Designing a minibinder for actinobacterial integration host factor

The target is an integration host factor of the actinobacterial type, a bacterial DNA-binding protein. The binder's site runs along an arginine-rich helix and takes in the loop leading into it, along with loop residues farther down the chain.

Target sequence: MPESKEREVENNNLPEMTDEQRKAALERSAEARRERMEFKELVKKGEISLADALDDDRAKRIRVHEFLMCIPGIGKAKADDIMRKLGIAENRRVQGLGCRQREGIIELVAKLK

Starting binder, 68 residues: SYEEEFYEKLLKYLKKIIKDLVKEEEWTDIDFDDVKFFIKEQFGKYGSPEVFEKVFKEGKEFFDKLSQ

Predicted structure:
């Protein structure tokens, strides 16, 4: 029972969980959101191609539905239709797209424009 | 035990972070995975994988409640 010997030391060995760490986590989160917002603006302005945007590291954590709605001419109805046709789960992120789904997005967006 | 104390402390801390994030920031692109990554990065060496799975499951339930 080596782990049980640490019970008295365990209270001294519990890590501190500080407000400073929490604030740092919140600041990191805010920075990540800002970066994603700036990337989304590039997509909305048409300053990056759909193929390049889908491969961008900044897109990876963005939900597919939200990403699609950044594409000029793609609103909620079209985004819903694309996801339904390709079997993309409602909360799927861009990094979770399969190769076939990625290519399908490119093809369907081209057809709907 | 140590594991129980760590679990309770970590879960309480995680819920505090979730409250702050949901309350002070608009949820658009951030999801629970960013919070999980932070927790593993800072505290991963202090607990078993099973503790983290349990904490993250309960944290997700808490997050879902706040988001409704």
């Amino acid at each position: 029972m080596p782990e049980s010997k640490e019970r008295e030391v365990e209270n001294n060995n519990l890590p501190e969980m500080t407000d400073e760490q929490r604030k740092a986590a919140l600041e990191r989160s805010a920075e990540a959101r800002r970066e994603r917002m700036e990337f989304k603006e590039l997509v909305k302005k048409g300053e990056i191609s759909l193929a390049d945007a889908l491969d961008d590291d900044r897109a990876k954590r963005i939900r597919v539905h939200e990403f699609l709605m950044c594409i000029p001419g793609i609103g909620k109805a079209k985004a819903d239709d694309i996801m339904r046709k390709l079997g993309i789960a409602e909360n799927r992120r861009v990094q979770g797209l399969g190769c076939r789904q990625r290519e399908g997005i490119i093809e369907l967006v081209a057809k709907l424009k | 035990s140590y594991e129980e104390e760590f679990y309770e402390k970590l879960l309480k801390y995680l819920k505090k972070i979730i409250k702050d994030l949901v309350k002070e920031e608009e949820w658009t692109d951030i999801d629970f995975d960013d919070v999980k990554f932070f927790i593993k990065e800072q505290f991963g060496k202090y607990g078993s994988p099973e503790v983290f799975e349990k904490v993250f499951k309960e944290g997700k339930e808490f997050f879902d409640k706040l988001s409704q």

All structures and binding effects here are computed, and would need confirming by experiment. Each mutant is compared with the parent sequence, meaning the best binder so far, and mutations are always in the binder.

Q: What is alanine in place of Glu25 likely to do to binding?

A: Likely nothing. This loop glutamate only grazes target Arg33, and alanine finds no lasting partner. Binder Lys16 and Ile30 also lose their packing, at no apparent cost. The parent sequence stays.

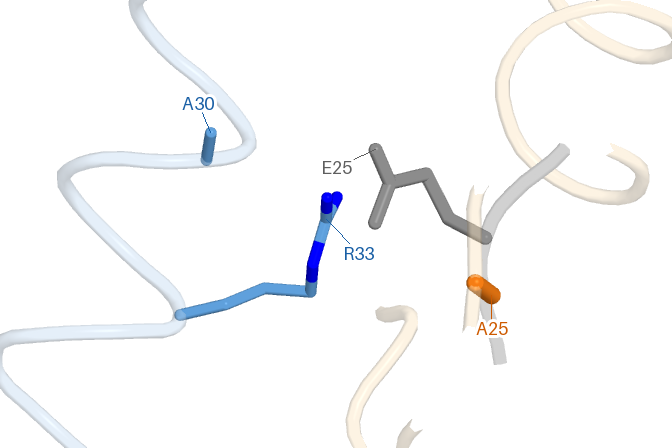
Alanine (orange) in place of Glu25 (gray), with target Ala30 and Arg33 in blue. Dashes in these pictures mark polar contacts in a single prediction; the text goes by what most predictions agree on, which may be fewer bonds.

Q: Evaluate leucine in place of Asp31: better binder, worse binder, or equivalent?

A: Equivalent, by prediction. Asp31, in the binder's second helix, has no stable contact, whereas leucine rests against target Arg33. The added packing brings no clear benefit, and aspartate is retained.

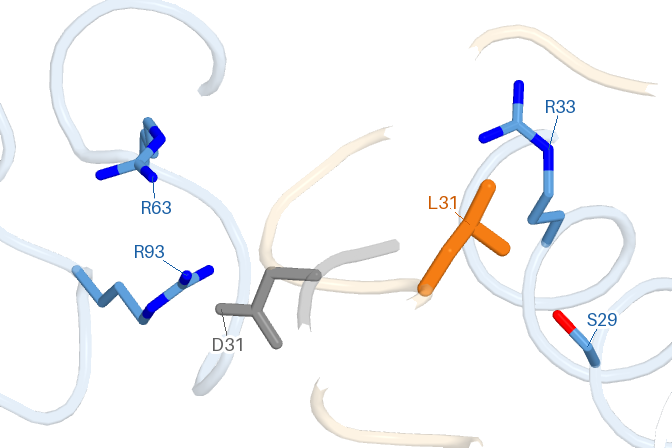
Leucine in place of Asp31, with target Ser29, Arg33, Arg63 and Arg93.

Q: Would alanine in place of Ile30 tighten or loosen the grip on the target?

A: Neither, likely. Shortening this second-helix side chain removes most of its contact with target Arg36. Meanwhile binder Lys9 meets target Leu14, and the backbone of binder Glu26 hydrogen-bonds to target Arg33, which may compensate. Isoleucine stays.

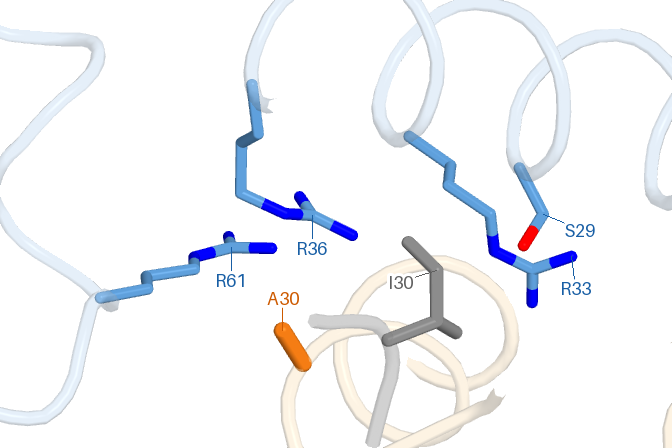
Alanine in place of Ile30, with target Ser29, Arg33, Arg36 and Arg61.

Q: Does the mutant with phenylalanine in place of Tyr13 show enhanced affinity over the parent sequence?

A: Yes, predicted affinity is enhanced. In the binder's first helix, tyrosine lies against target Met17 and Arg22 and hydrogen-bonds to the backbone of Thr18 and Arg22. Phenylalanine gives up those bonds, keeps the packing and adds target Gln21. Nearby, binder Ile17 gains target Ala25, and binder Phe38 trades target Gln21 for Ala24. A ring without a hydroxyl may seat better here, since burying a polar group can cost more than its hydrogen bonds repay. Phe13 joins the parent sequence.

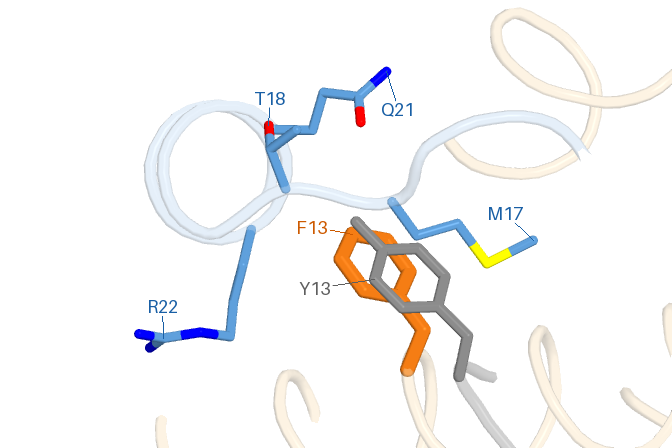
Phenylalanine in place of Tyr13, with target Met17, Thr18, Gln21 and Arg22.

Q: Judge the mutant with leucine in place of Glu5: does binding to the target drop?

A: No, it is predicted to hold steady. Either side chain reaches from the first helix to target Leu14, so a more hydrophobic partner seems unnecessary there. Glutamate remains.

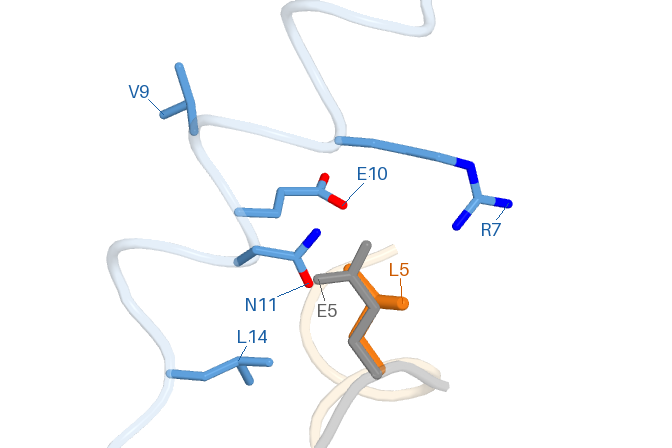
Leucine in place of Glu5, with target Arg7, Val9, Glu10, Asn11 and Leu14.

Q: What is tyrosine in place of Glu26 likely to do to binding?

A: Likely nothing. The loop glutamate skims target Arg33, and tyrosine makes fuller contact with it. Elsewhere, binder Glu5 leaves target Leu14, and binder Asp31 moves its salt bridge from target Arg93 to Arg36. The mutation is set aside.

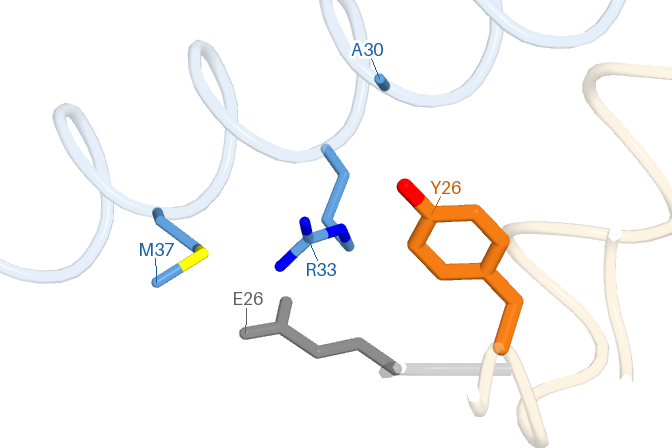
Tyrosine in place of Glu26, with target Ala30, Arg33 and Met37.

Q: Evaluate isoleucine in place of Lys9: better binder, worse binder, or equivalent?

A: Equivalent, as modelled. This first-helix lysine lies along target Leu14 and Met17 and hydrogen-bonds to the backbone of Pro15. Isoleucine preserves the packing without the bond, suggesting that the bond adds little. Lysine stays.

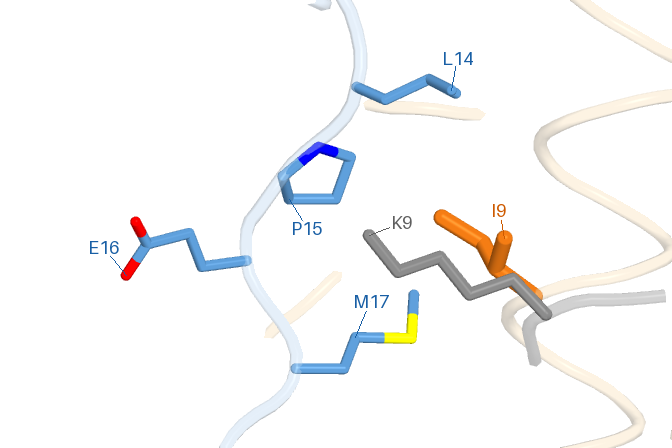
Isoleucine in place of Lys9, with target Leu14, Pro15, Glu16 and Met17.

Q: Would leucine in place of Gln42 tighten or loosen the grip on the target?

A: Neither is expected. The second-helix glutamine only brushes target Gln21, while leucine settles against it. Binder Ile30 also meets target Arg61, and binder Asp31 pairs with target Arg33 and Arg36 instead of Arg93. These shifts yield no clear advantage, so the parent sequence stands.

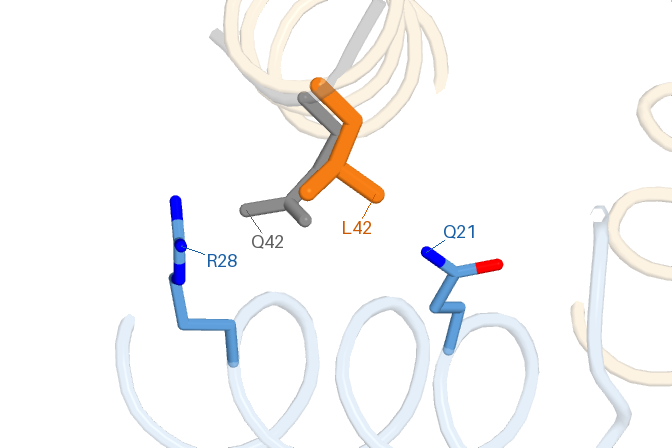
Leucine in place of Gln42, with target Gln21 and Arg28.

Q: Does the mutant with glutamate in place of Tyr46 show enhanced affinity over the parent sequence?

A: No, computed affinity is comparable. Glutamate touches target Pro15 from the second helix, as tyrosine does, so this contact appears not to require a ring. Tyrosine is retained.

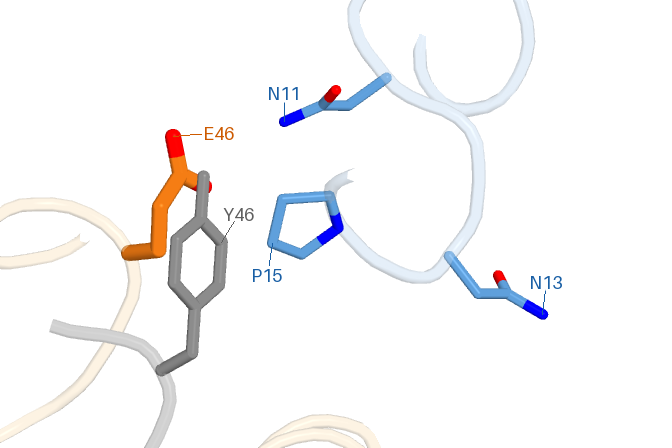
Glutamate in place of Tyr46, with target Asn11, Asn13 and Pro15.

Q: Judge the mutant with valine in place of Lys9: does binding to the target drop?

A: No, modelled binding holds steady. The shorter valine keeps target Met17 but loses Leu14 and the hydrogen bond to Pro15. Those lost contacts look dispensable, though the mutation is not carried forward.

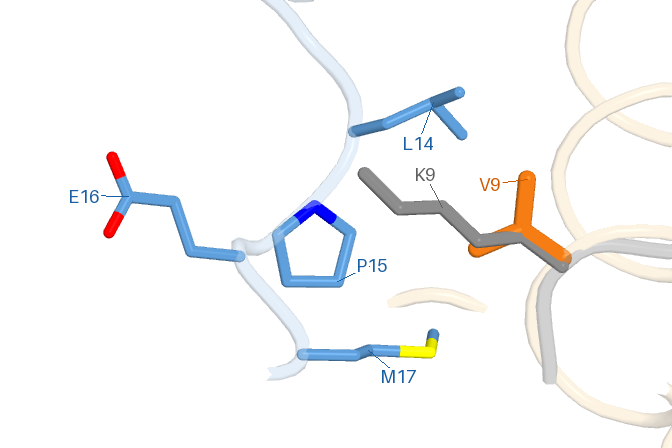
Valine in place of Lys9, with target Leu14, Pro15, Glu16 and Met17.

Q: Does glycine in place of Glu26 weaken binding?

A: No, predicted binding looks unaffected. With or without a side chain, this loop position hardly reaches target Arg33. Binder Asp29 gains a salt bridge to target Arg63, and binder Asp31 shifts from target Arg93 to Arg33 and Arg36. Glutamate stays.

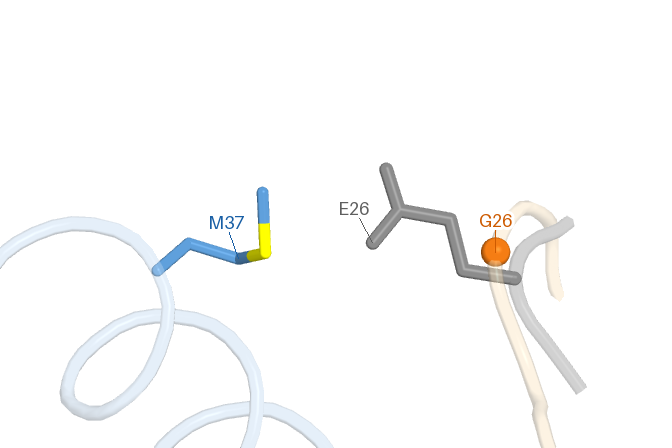
Glycine in place of Glu26, with target Met37.

Q: What is valine in place of Phe13 likely to do to binding?

A: Likely diminish it greatly. Phenylalanine spans target Met17, Gln21 and Arg22, but with valine the binder cannot be reliably placed on the target, so its contacts are unknown. Valine is probably too short to fill the ring's space, and it is also less suited to a helix. Phe13 is kept.

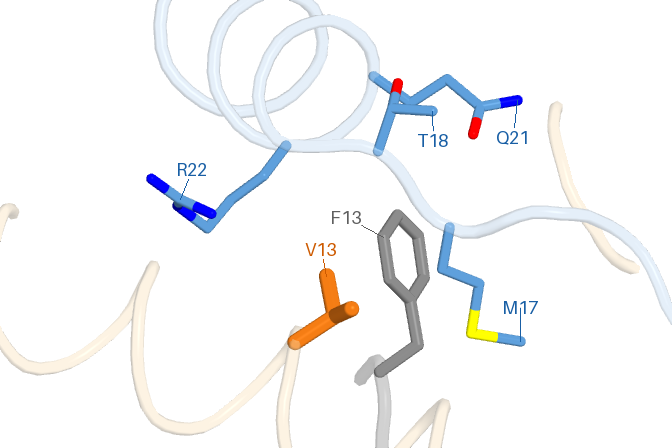
Valine in place of Phe13, with target Met17, Thr18, Gln21 and Arg22.

Q: Evaluate arginine in place of Phe38: better binder, worse binder, or equivalent?

A: A worse binder, by prediction. From the second helix, phenylalanine covers target Ala24, Ala25 and Arg28, while arginine keeps only Ala25. The salt bridge from binder Glu41 to target Arg28 also disappears. The small alanines probably offer a good bed for a ring, and a positive charge may be unwelcome beside target Arg28. Phe38 remains.

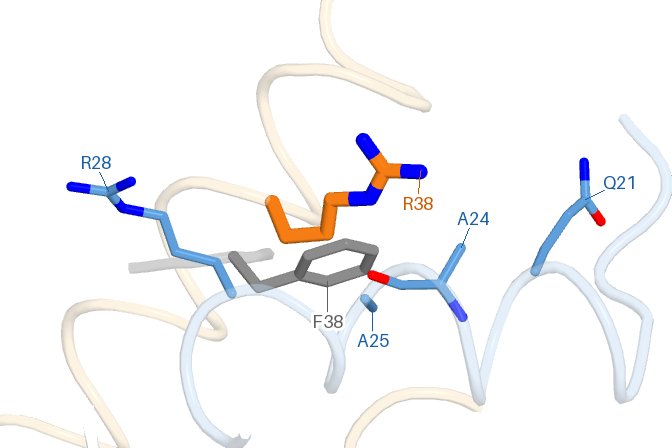
Arginine in place of Phe38, with target Gln21, Ala24, Ala25 and Arg28.

Q: Would aspartate in place of Phe37 tighten or loosen the grip on the target?

A: It is predicted to tighten it. This second-helix ring makes only glancing contact with target Arg61, whereas aspartate forms a salt bridge with it. Binder Phe38 and Gln42 also engage target Gln21, by packing and hydrogen bonding respectively. The gain plausibly comes from exchanging an underused hydrophobic group for a complementary charge. Asp37 joins Phe13 in the parent sequence.

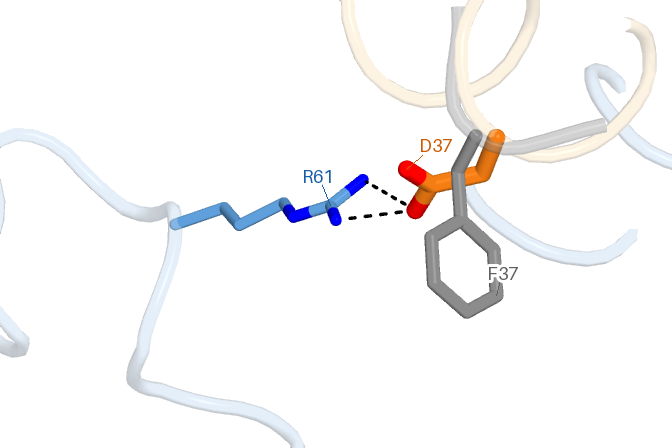
Aspartate in place of Phe37, with target Arg61.

Q: Does the mutant with asparagine in place of Lys9 show enhanced affinity over the parent sequence?

A: No, predicted affinity is comparable. Asparagine keeps target Met17 but drops the hydrogen bond to Pro15, and binder Phe6 loses target Leu14. Lysine, isoleucine, valine and asparagine all reach target Met17, which may explain this position's tolerance. Lysine stays.

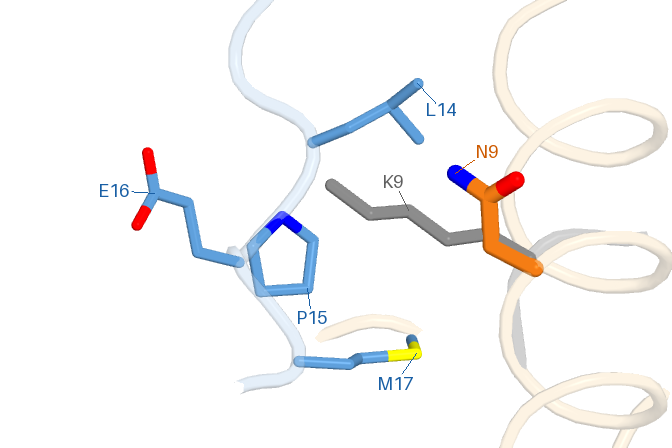
Asparagine in place of Lys9, with target Leu14, Pro15, Glu16 and Met17.

Q: Judge the mutant with valine in place of Asp34: does binding to the target drop?

A: No, computed binding climbs. The second-helix aspartate forms salt bridges with target Arg36 and Arg61, while valine nestles against target Arg28, Ser29 and Ala32. New salt bridges link binder Glu24 to target Arg33 and binder Asp29 to target Arg63. Binder Asp29 also gives up target Lys40 and escapes the like charge of target Glu66. Close nonpolar packing seems to suit this spot better than charge, though the surrounding shifts may contribute. Val34 is carried forward.

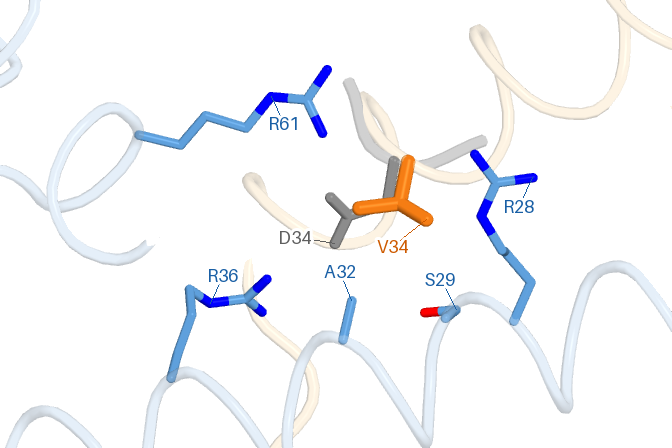
Valine in place of Asp34, with target Arg28, Ser29, Ala32, Arg36 and Arg61.

Q: Does tyrosine in place of Ile17 weaken binding?

A: Yes, and the predicted loss is large. In the first helix, isoleucine fits against target Arg22, Ala25 and Leu26. Tyrosine loses Arg22 but adds hydrogen bonds to target Ser29 and the Ala25 backbone. Binder Asp31 loses target Ser29 and Arg33, and binder Asp29 loses target Arg93. The longer side chain may crowd the interface, disturbing more than its new bonds repay. Ile17 is retained.

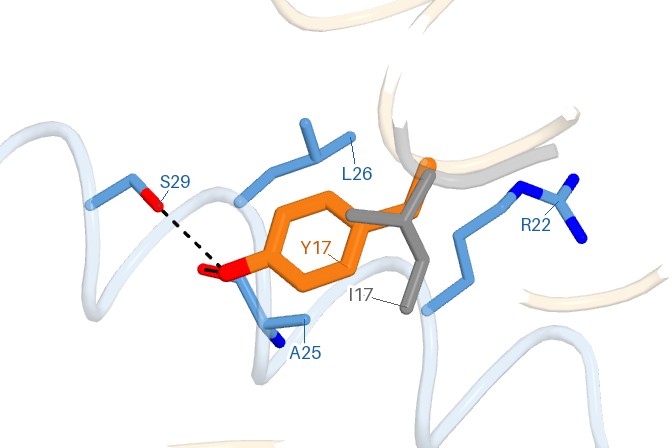
Tyrosine in place of Ile17, with target Arg22, Ala25, Leu26 and Ser29.

Q: What is proline in place of Glu25 likely to do to binding?

A: Likely enhance it. Glutamate and proline alike only graze target Arg33, so the contacts do not explain the gain. Alanine here is neutral in the starting binder, which hints that proline helps by stiffening the loop rather than by removing a charge. Pro25 joins the parent sequence.

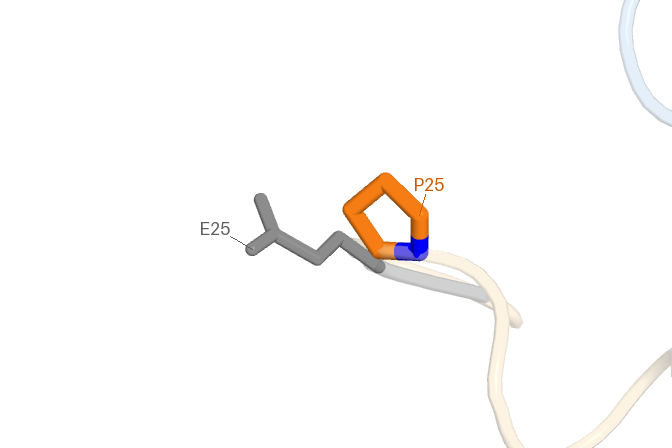
Proline in place of Glu25, with no target residue near enough to be drawn.

The best design overall combines Phe13, Pro25, Val34 and Asp37. It is predicted to bind far better than the starting binder, and its interface is modelled with confidence.

Final sequence: SYEEEFYEKLLKFLKKIIKDLVKEPEWTDIDFDVVKDFIKEQFGKYGSPEVFEKVFKEGKEFFDKLSQ

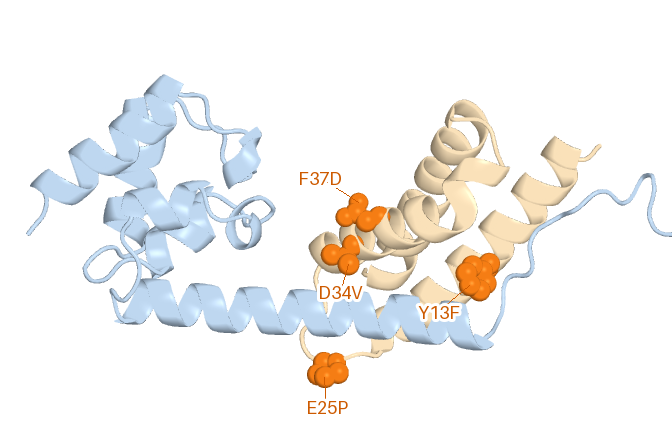
The whole final complex, with the target in pale blue, the binder in pale orange and side chains that differ from the start as orange spheres.

The predictions favor a binder that lays a closely fitting nonpolar face along the target helix. That means phenylalanine at position 13 against target Met17, Gln21 and Arg22, isoleucine at 17 against target Arg22, Ala25 and Leu26, valine at 34 beside target Ala32, and phenylalanine at 38 over target Ala24 and Ala25. Binder Phe6, Leu10 and Phe43 extend this face around target Met17, though their contribution is untested.

Around that face, the predictions favor acidic side chains facing the target's arginines, most clearly aspartate at 37 opposite target Arg61, along with proline at loop position 25. Binder positions 5, 9, 26, 30, 31, 42 and 46 accept the mutations tried without clear gain. The choices to avoid are a small side chain at 13, a bulky ring at 17 and a positive charge at 38. Polar contacts should not be preserved for their own sake either: at 13 and 34, nonpolar side chains are predicted to do better without them.